Designing a Minibinder Against FlgC

FlgC is a protein of the rod in the bacterial flagellar basal body. The site considered here is a long, mostly helical surface where hydrophobic side chains mix with polar ones.

Target sequence: MATTNPMSIFQVAGRAMSAQLIRMNTTASNLANAGGVAGSADTAYKTMKPVFRTSFDAATGLSTVDVEKIVTAGEDPTKRHDPNNPLADKDGNIYEAAVDETRELVDMMETARTYQNNVEVMQTAKSLILDTLKLGR

The binder has 65 residues and meets this surface with two helices.

Starting design: MDFEDFEFDELEFQVDQIIKKLKIILKKSPGNPSIRKFAKEMLKIMRKARKYLKKFRKIIKILKK

Every structure here is computed, and each effect on binding comes from a calculation on the interface rather than from an experiment. Each round applies replacements to the working design, meaning the best so far, and is judged against it. Only improvements are carried forward.

1. What does F3E+Q14T+M46F do? Binder Phe3 rests on target Gln11 and Gly14, Gln14 hydrogen-bonds to target Asn25, and Met46 touches target Met24 and Tyr115. Result: a large predicted loss. The model cannot place the binder with confidence, so contacts offer no explanation.

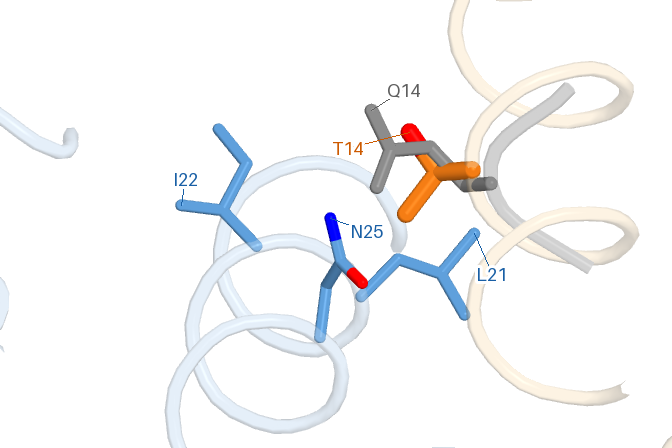
Q14T beside target Leu21, Ile22 and Asn25, with the old side chain gray, the new one orange and target residues blue. Dashes in these pictures mark polar contacts in a single prediction; the text goes by what most predictions agree on, which may be fewer bonds.

2. How does F3E+E7L+Q14K fare? In the first helix, Phe3 touches target Gln11 and Gly14, Glu7 has no lasting partner, and Gln14 meets target Leu21, Ile22 and Asn25. Result: a poorer predicted binder. Leu7 reaches target Gly14, but Glu3 loses contact and Lys14 keeps only a backbone hydrogen bond to target Asn25. Those losses may outweigh the added packing.

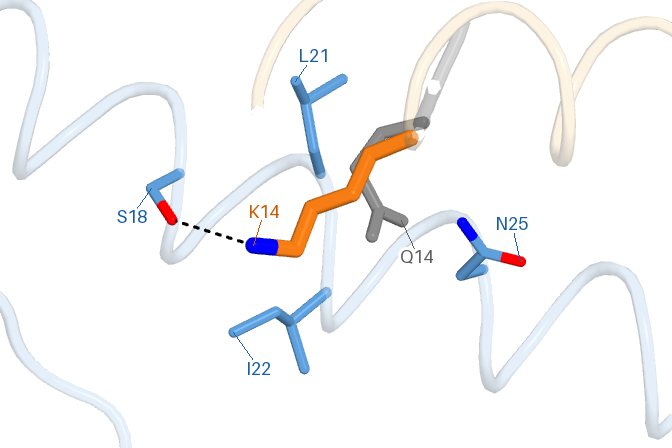
Q14K near target Leu21, Ile22 and Asn25.

3. What about K21S+M46F+A49Q? Binder Lys21 hydrogen-bonds to target Asn25 and Ser29, while Met46 and Ala49 both touch target Tyr115. Result: the set is predicted to be strongly deleterious. No reliable bound arrangement emerges, leaving the cause unclear.

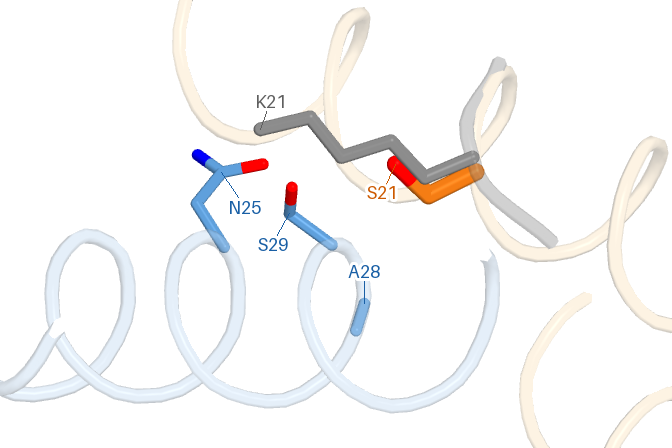
K21S near target Asn25, Ala28 and Ser29.

4. What follows from F38R+M42Y+M46Q? In the second helix, Phe38 covers target Leu105, Met108 and Met109, Met42 meets target Met108 and Ala112, and Met46 meets target Met24 and Tyr115. Result: a much poorer predicted binder. Tyr42 adds a hydrogen bond to the target backbone, but Arg38 retains only target Leu105, and Gln46 makes glancing contacts. Charged and polar groups probably suit this oily patch poorly.

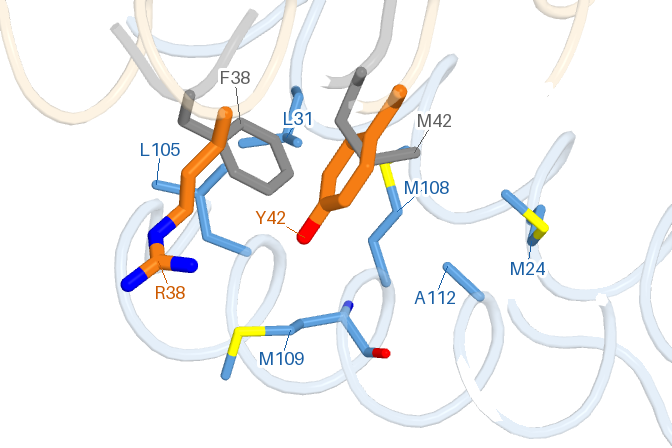
M42Y and F38R near target Leu105, Met108, Met109 and Ala112.

5. What does Q17S+I35M+A49Q bring? Binder Gln17 grazes target Asn25, Ile35 grazes target Glu101 and Leu105, and Ala49 touches target Tyr115. Result: a predicted gain, and all three replacements enter the working design. Ser17 hydrogen-bonds to target Asn25, Met35 settles against target Leu105, and Gln49 hydrogen-bonds to target Tyr115. Any of these firmer contacts could contribute.

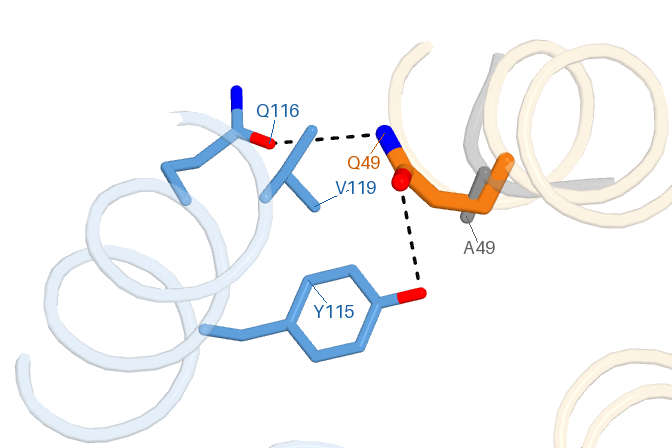
A49Q near target Tyr115, Gln116 and Val119.

6. How does D2S+F3E+K21S compare? Binder Asp2 brushes target Met7 and Gln11, Phe3 covers target Gly14, and Lys21 hydrogen-bonds to target Asn25. Result: the variant is less likely to bind, by the model. Ser2 and Glu3 find no stable partners, and Ser21 touches only target Ala28. Serine is probably too short to stand in for lysine.

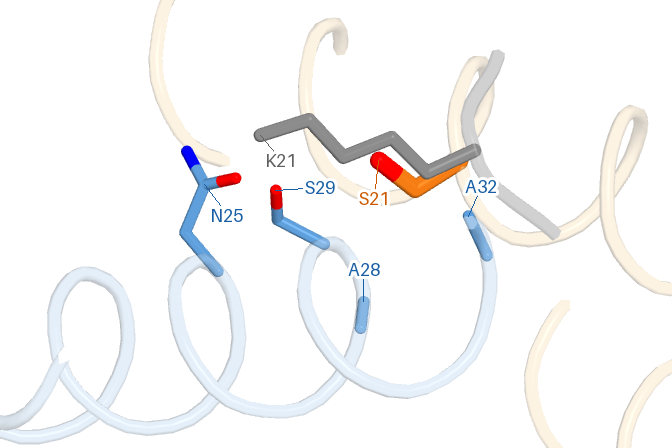
K21S near target Asn25, Ala28 and Ser29.

7. What happens with D2Y+F3L+F38Y? Binder Asp2 skims target Met7 and Gln11, Phe3 meets target Gly14, and Phe38 spans target Leu105, Met108 and Met109. Result: a predicted loss. Tyr2 packs against target Met7, but Leu3 hardly reaches the surface and Tyr38 loses target Met108. The added hydroxyl may fit this nonpolar patch badly.

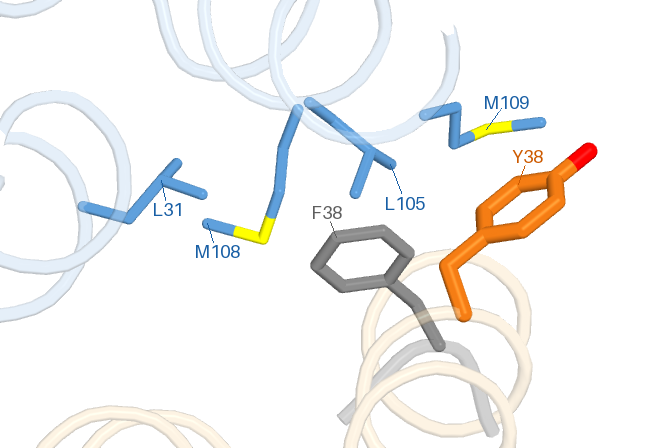
F38Y near target Leu105, Met108 and Met109.

8. Where does K21A+I45T+I60V lead? Binder Lys21 bonds to target Asn25, Ile45 grazes target Gln116, and Ile60 touches target Met7 and Phe10. Result: the variant is far less likely to bind, by the model. All three smaller side chains shed contacts, and target Asn25 loses hydrogen bonds from binder positions 14, 17 and 21. Disrupting that network is a plausible cause.

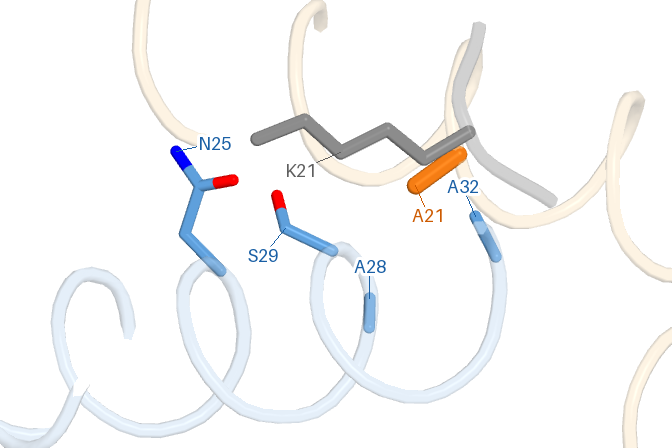
K21A near target Asn25, Ala28 and Ser29.

9. What comes of L11W+K21L+Q49I? Binder Leu11 lies on target Ser18 and Leu21, while Lys21 and Gln49 hydrogen-bond to target Asn25 and Tyr115, respectively. Result: the predicted loss is large. Trp11 gains a hydrogen bond to target Ser18, but the binder's Leu21 and Ile49 can only pack. The missing polar bonds, or tryptophan's bulk, may be responsible.

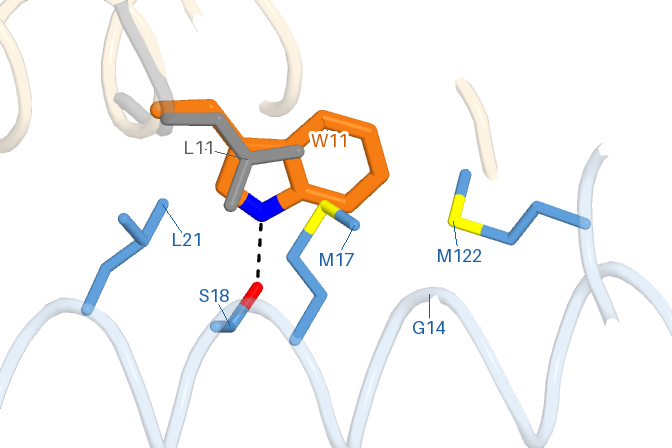
L11W near target Gly14, Ser18 and Leu21.

10. What does D2S+F3D+K21S change? Binder Asp2 brushes target Met7 and Gln11, Phe3 covers target Gly14, and Lys21 bonds to target Asn25. Result: a far poorer predicted binder. Ser2 and Asp3 hold no contacts, Ser21 reaches only target Ala28, and Gln14 loses its backbone hydrogen bond to target Asn25. The first helix seems to loosen in several places.

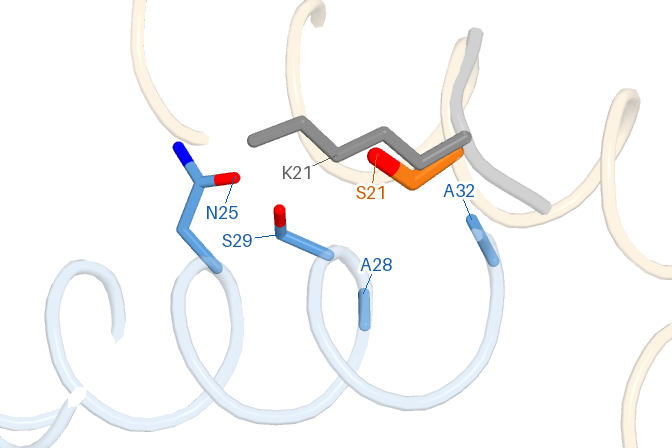
K21S near target Asn25, Ala28 and Ser29.

11. How does I18N+K21L+F38R turn out? Binder Ile18 sits among target Leu21, Met24 and Asn25, Lys21 bonds to that asparagine, and Phe38 covers the patch around target Met108. Result: it is predicted to be strongly deleterious. Asn18 forms hydrogen bonds to the target backbone, but position 21 loses its bond and Arg38 misses target Met108. The new polar contacts probably cannot repay the lost hydrophobic packing.

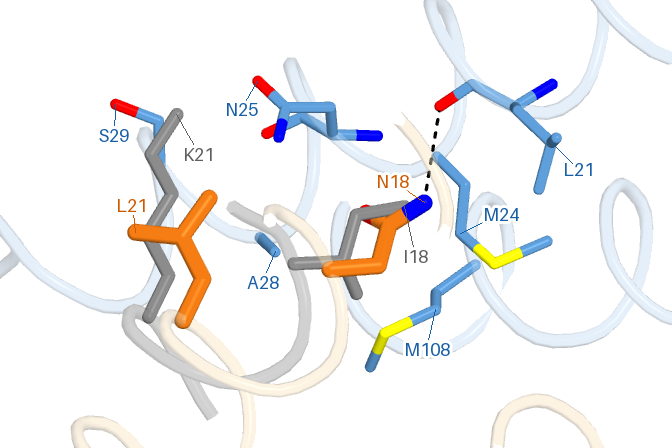
I18N and K21L near target Leu21, Met24, Asn25 and Ala28.

12. What is the effect of E7M+Y52L? Binder Glu7 has no steady partner, and Tyr52 leans on target Val119. Result: a better predicted binder, which becomes the working design. The binder's Met7 lies against target Phe10 and Gly14, and Glu4 gains a hydrogen bond to target Gln11. Leu52 makes only light contact, so methionine's flexible, nonpolar chain is the likelier contributor, though neither replacement is tested alone.

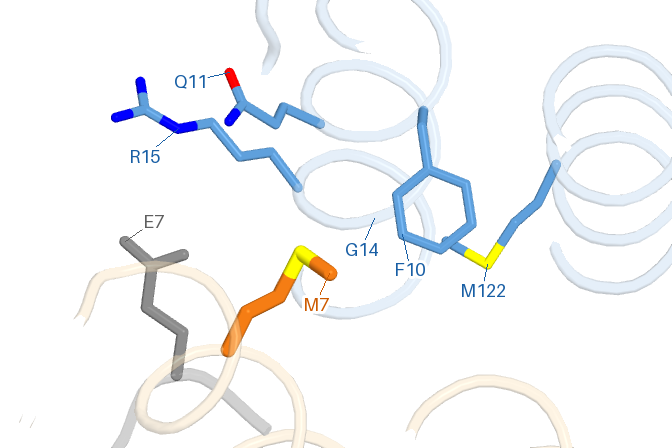
E7M near target Phe10, Gln11 and Gly14.

13. What about L11Q+I45F+I59F? Binder Leu11 touches target Met17, Ser18 and Leu21, Ile45 grazes target Gln116, and Ile59 meets target Lys126. Result: the set is predicted to be beneficial and joins the working design. Binder Gln11 hydrogen-bonds to target Ser18 and the backbone of target Gly14. Phe45 covers target Ala112 and Tyr115, while Phe59 reaches target Phe10, Lys126, Ile129 and Leu130. Both the polar pairing and the broader rings may help.

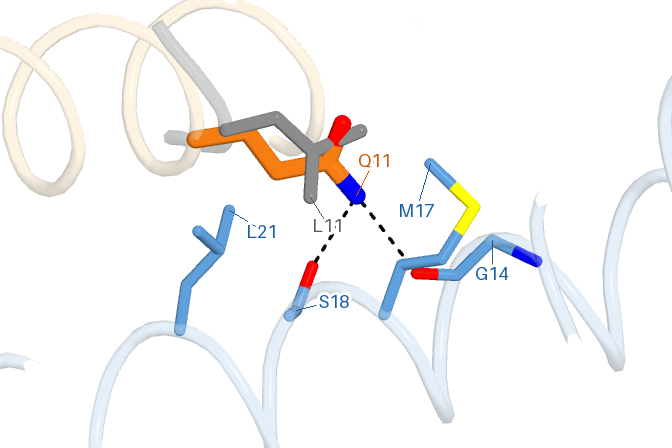
L11Q near target Gly14, Ser18 and Leu21.

14. How does I18Y+I25L+L53F fare? Binder Ile18 contacts target Leu21, Met24 and Asn25, Ile25 contacts target Leu31 and Ala32, and Leu53 skims target Met17 and Tyr115. Result: it is predicted to be neutral and is not kept. Tyr18 extends to target Ala28 and Met108, but binder Phe38, Met42 and Phe45 each lose some packing. The changes may cancel.

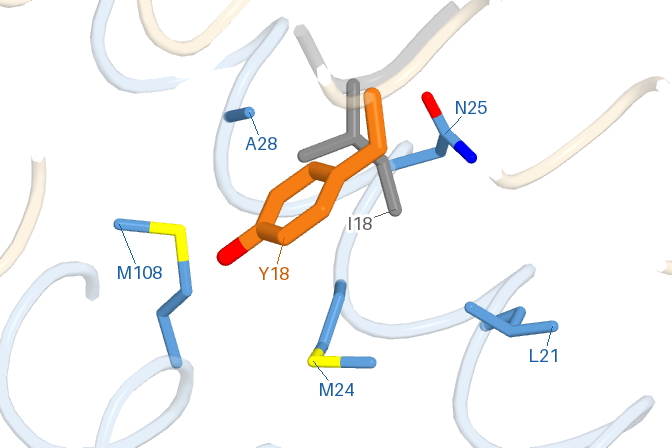
I18Y near target Met24, Asn25, Ala28 and Met108.

15. What does L52Y+I60V do? Binder Leu52 now rests on target Val119, and Ile60 on target Met7 and Phe10. Result: predicted binding is about the same, so the working design stands. Tyr52 keeps target Val119 and Val60 keeps target Phe10, which may preserve enough packing.

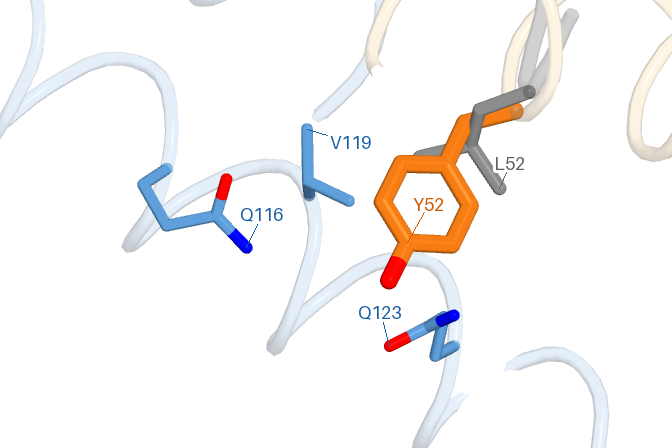
L52Y near target Gln116, Val119 and Gln123.

16. What follows from Q14T+D16E+I25T? Binder Gln14 bonds to target Asn25, Asp16 lacks a stable contact, and Ile25 touches target Leu31 and Ala32. Result: no clear predicted gain or loss, and nothing is carried forward. Thr14 packs without the bond, Glu16 stays unengaged, and Thr25 hydrogen-bonds to the backbone of target Ala32, perhaps compensating.

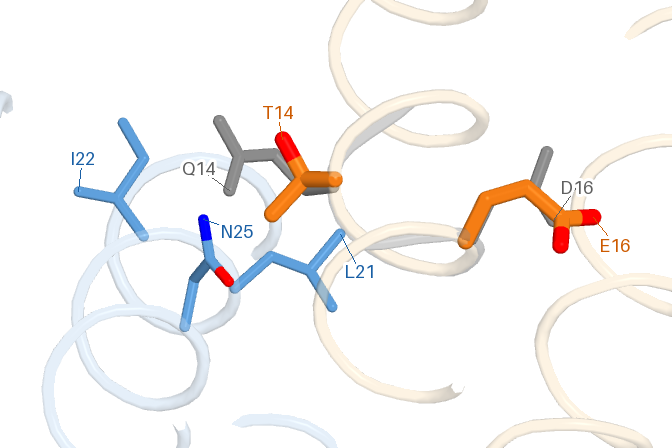
Q14T and D16E with target Leu21, Ile22 and Asn25.

17. How does F3D+I25T+M46F compare? Binder Phe3 now lies on target Arg15, Ile25 meets target Leu31 and Ala32, and Met46 brushes target Leu21 and Met24. Result: the prediction is neutral, leaving the working design unchanged. Asp3 loses contact, possibly offset by Thr25 bonding to the backbone of target Ala32 and Phe46 resting on target Met24.

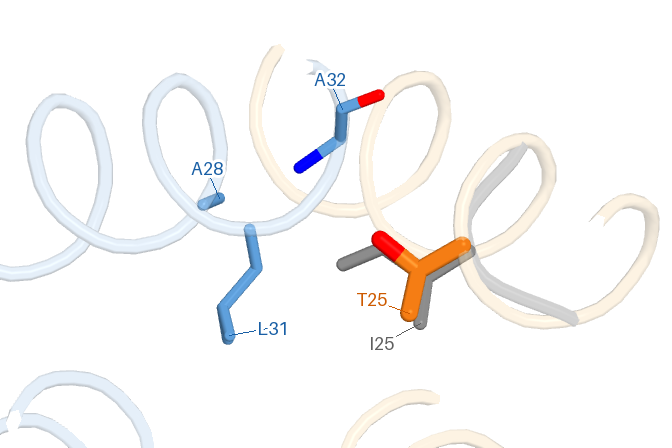
I25T near target Ala28, Leu31 and Ala32.

The best design combines rounds 5, 12 and 13, giving E7M+L11Q+Q17S+I35M+I45F+A49Q+Y52L+I59F. It is a far better predicted binder than the start, with a confidently modelled interface.

Final sequence: MDFEDFMFDEQEFQVDSIIKKLKIILKKSPGNPSMRKFAKEMLKFMRKQRKLLKKFRKFIKILKK

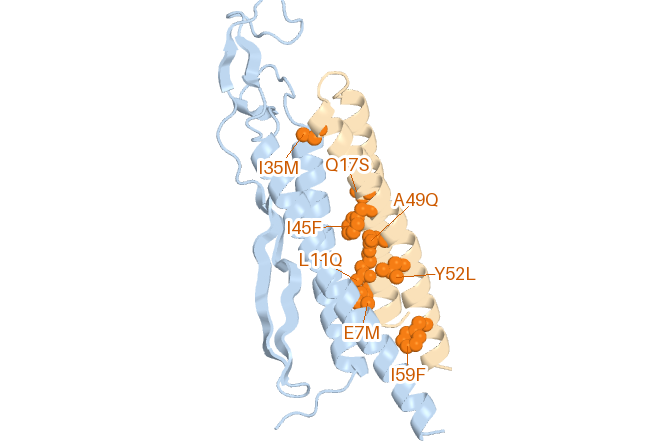
The final complex, with the target pale blue, the binder pale orange and side chains that differ from the start as orange spheres.

Because replacements always come in groups, preferences at single positions are inferences. Along the binder's first helix, the predictions favor hydrogen-bonding side chains facing polar partners: Gln11 for target Ser18, and Gln14, Ser17 and a long Lys21 around target Asn25. Nonpolar binder Met7, Val15 and Ile18 supply packing beside them.

Along the second helix, they favor broad hydrophobic coverage: Met35, Phe38 and Met42 over target Leu105, Met108 and Met109, Phe45 on target Tyr115, and Phe56 and Phe59 around target Phe10. Binder positions 25 and 52 appear more forgiving. The predictions argue against replacing binder Lys21 or adding polarity at binder Phe38, since every set that does either is predicted to bind less well.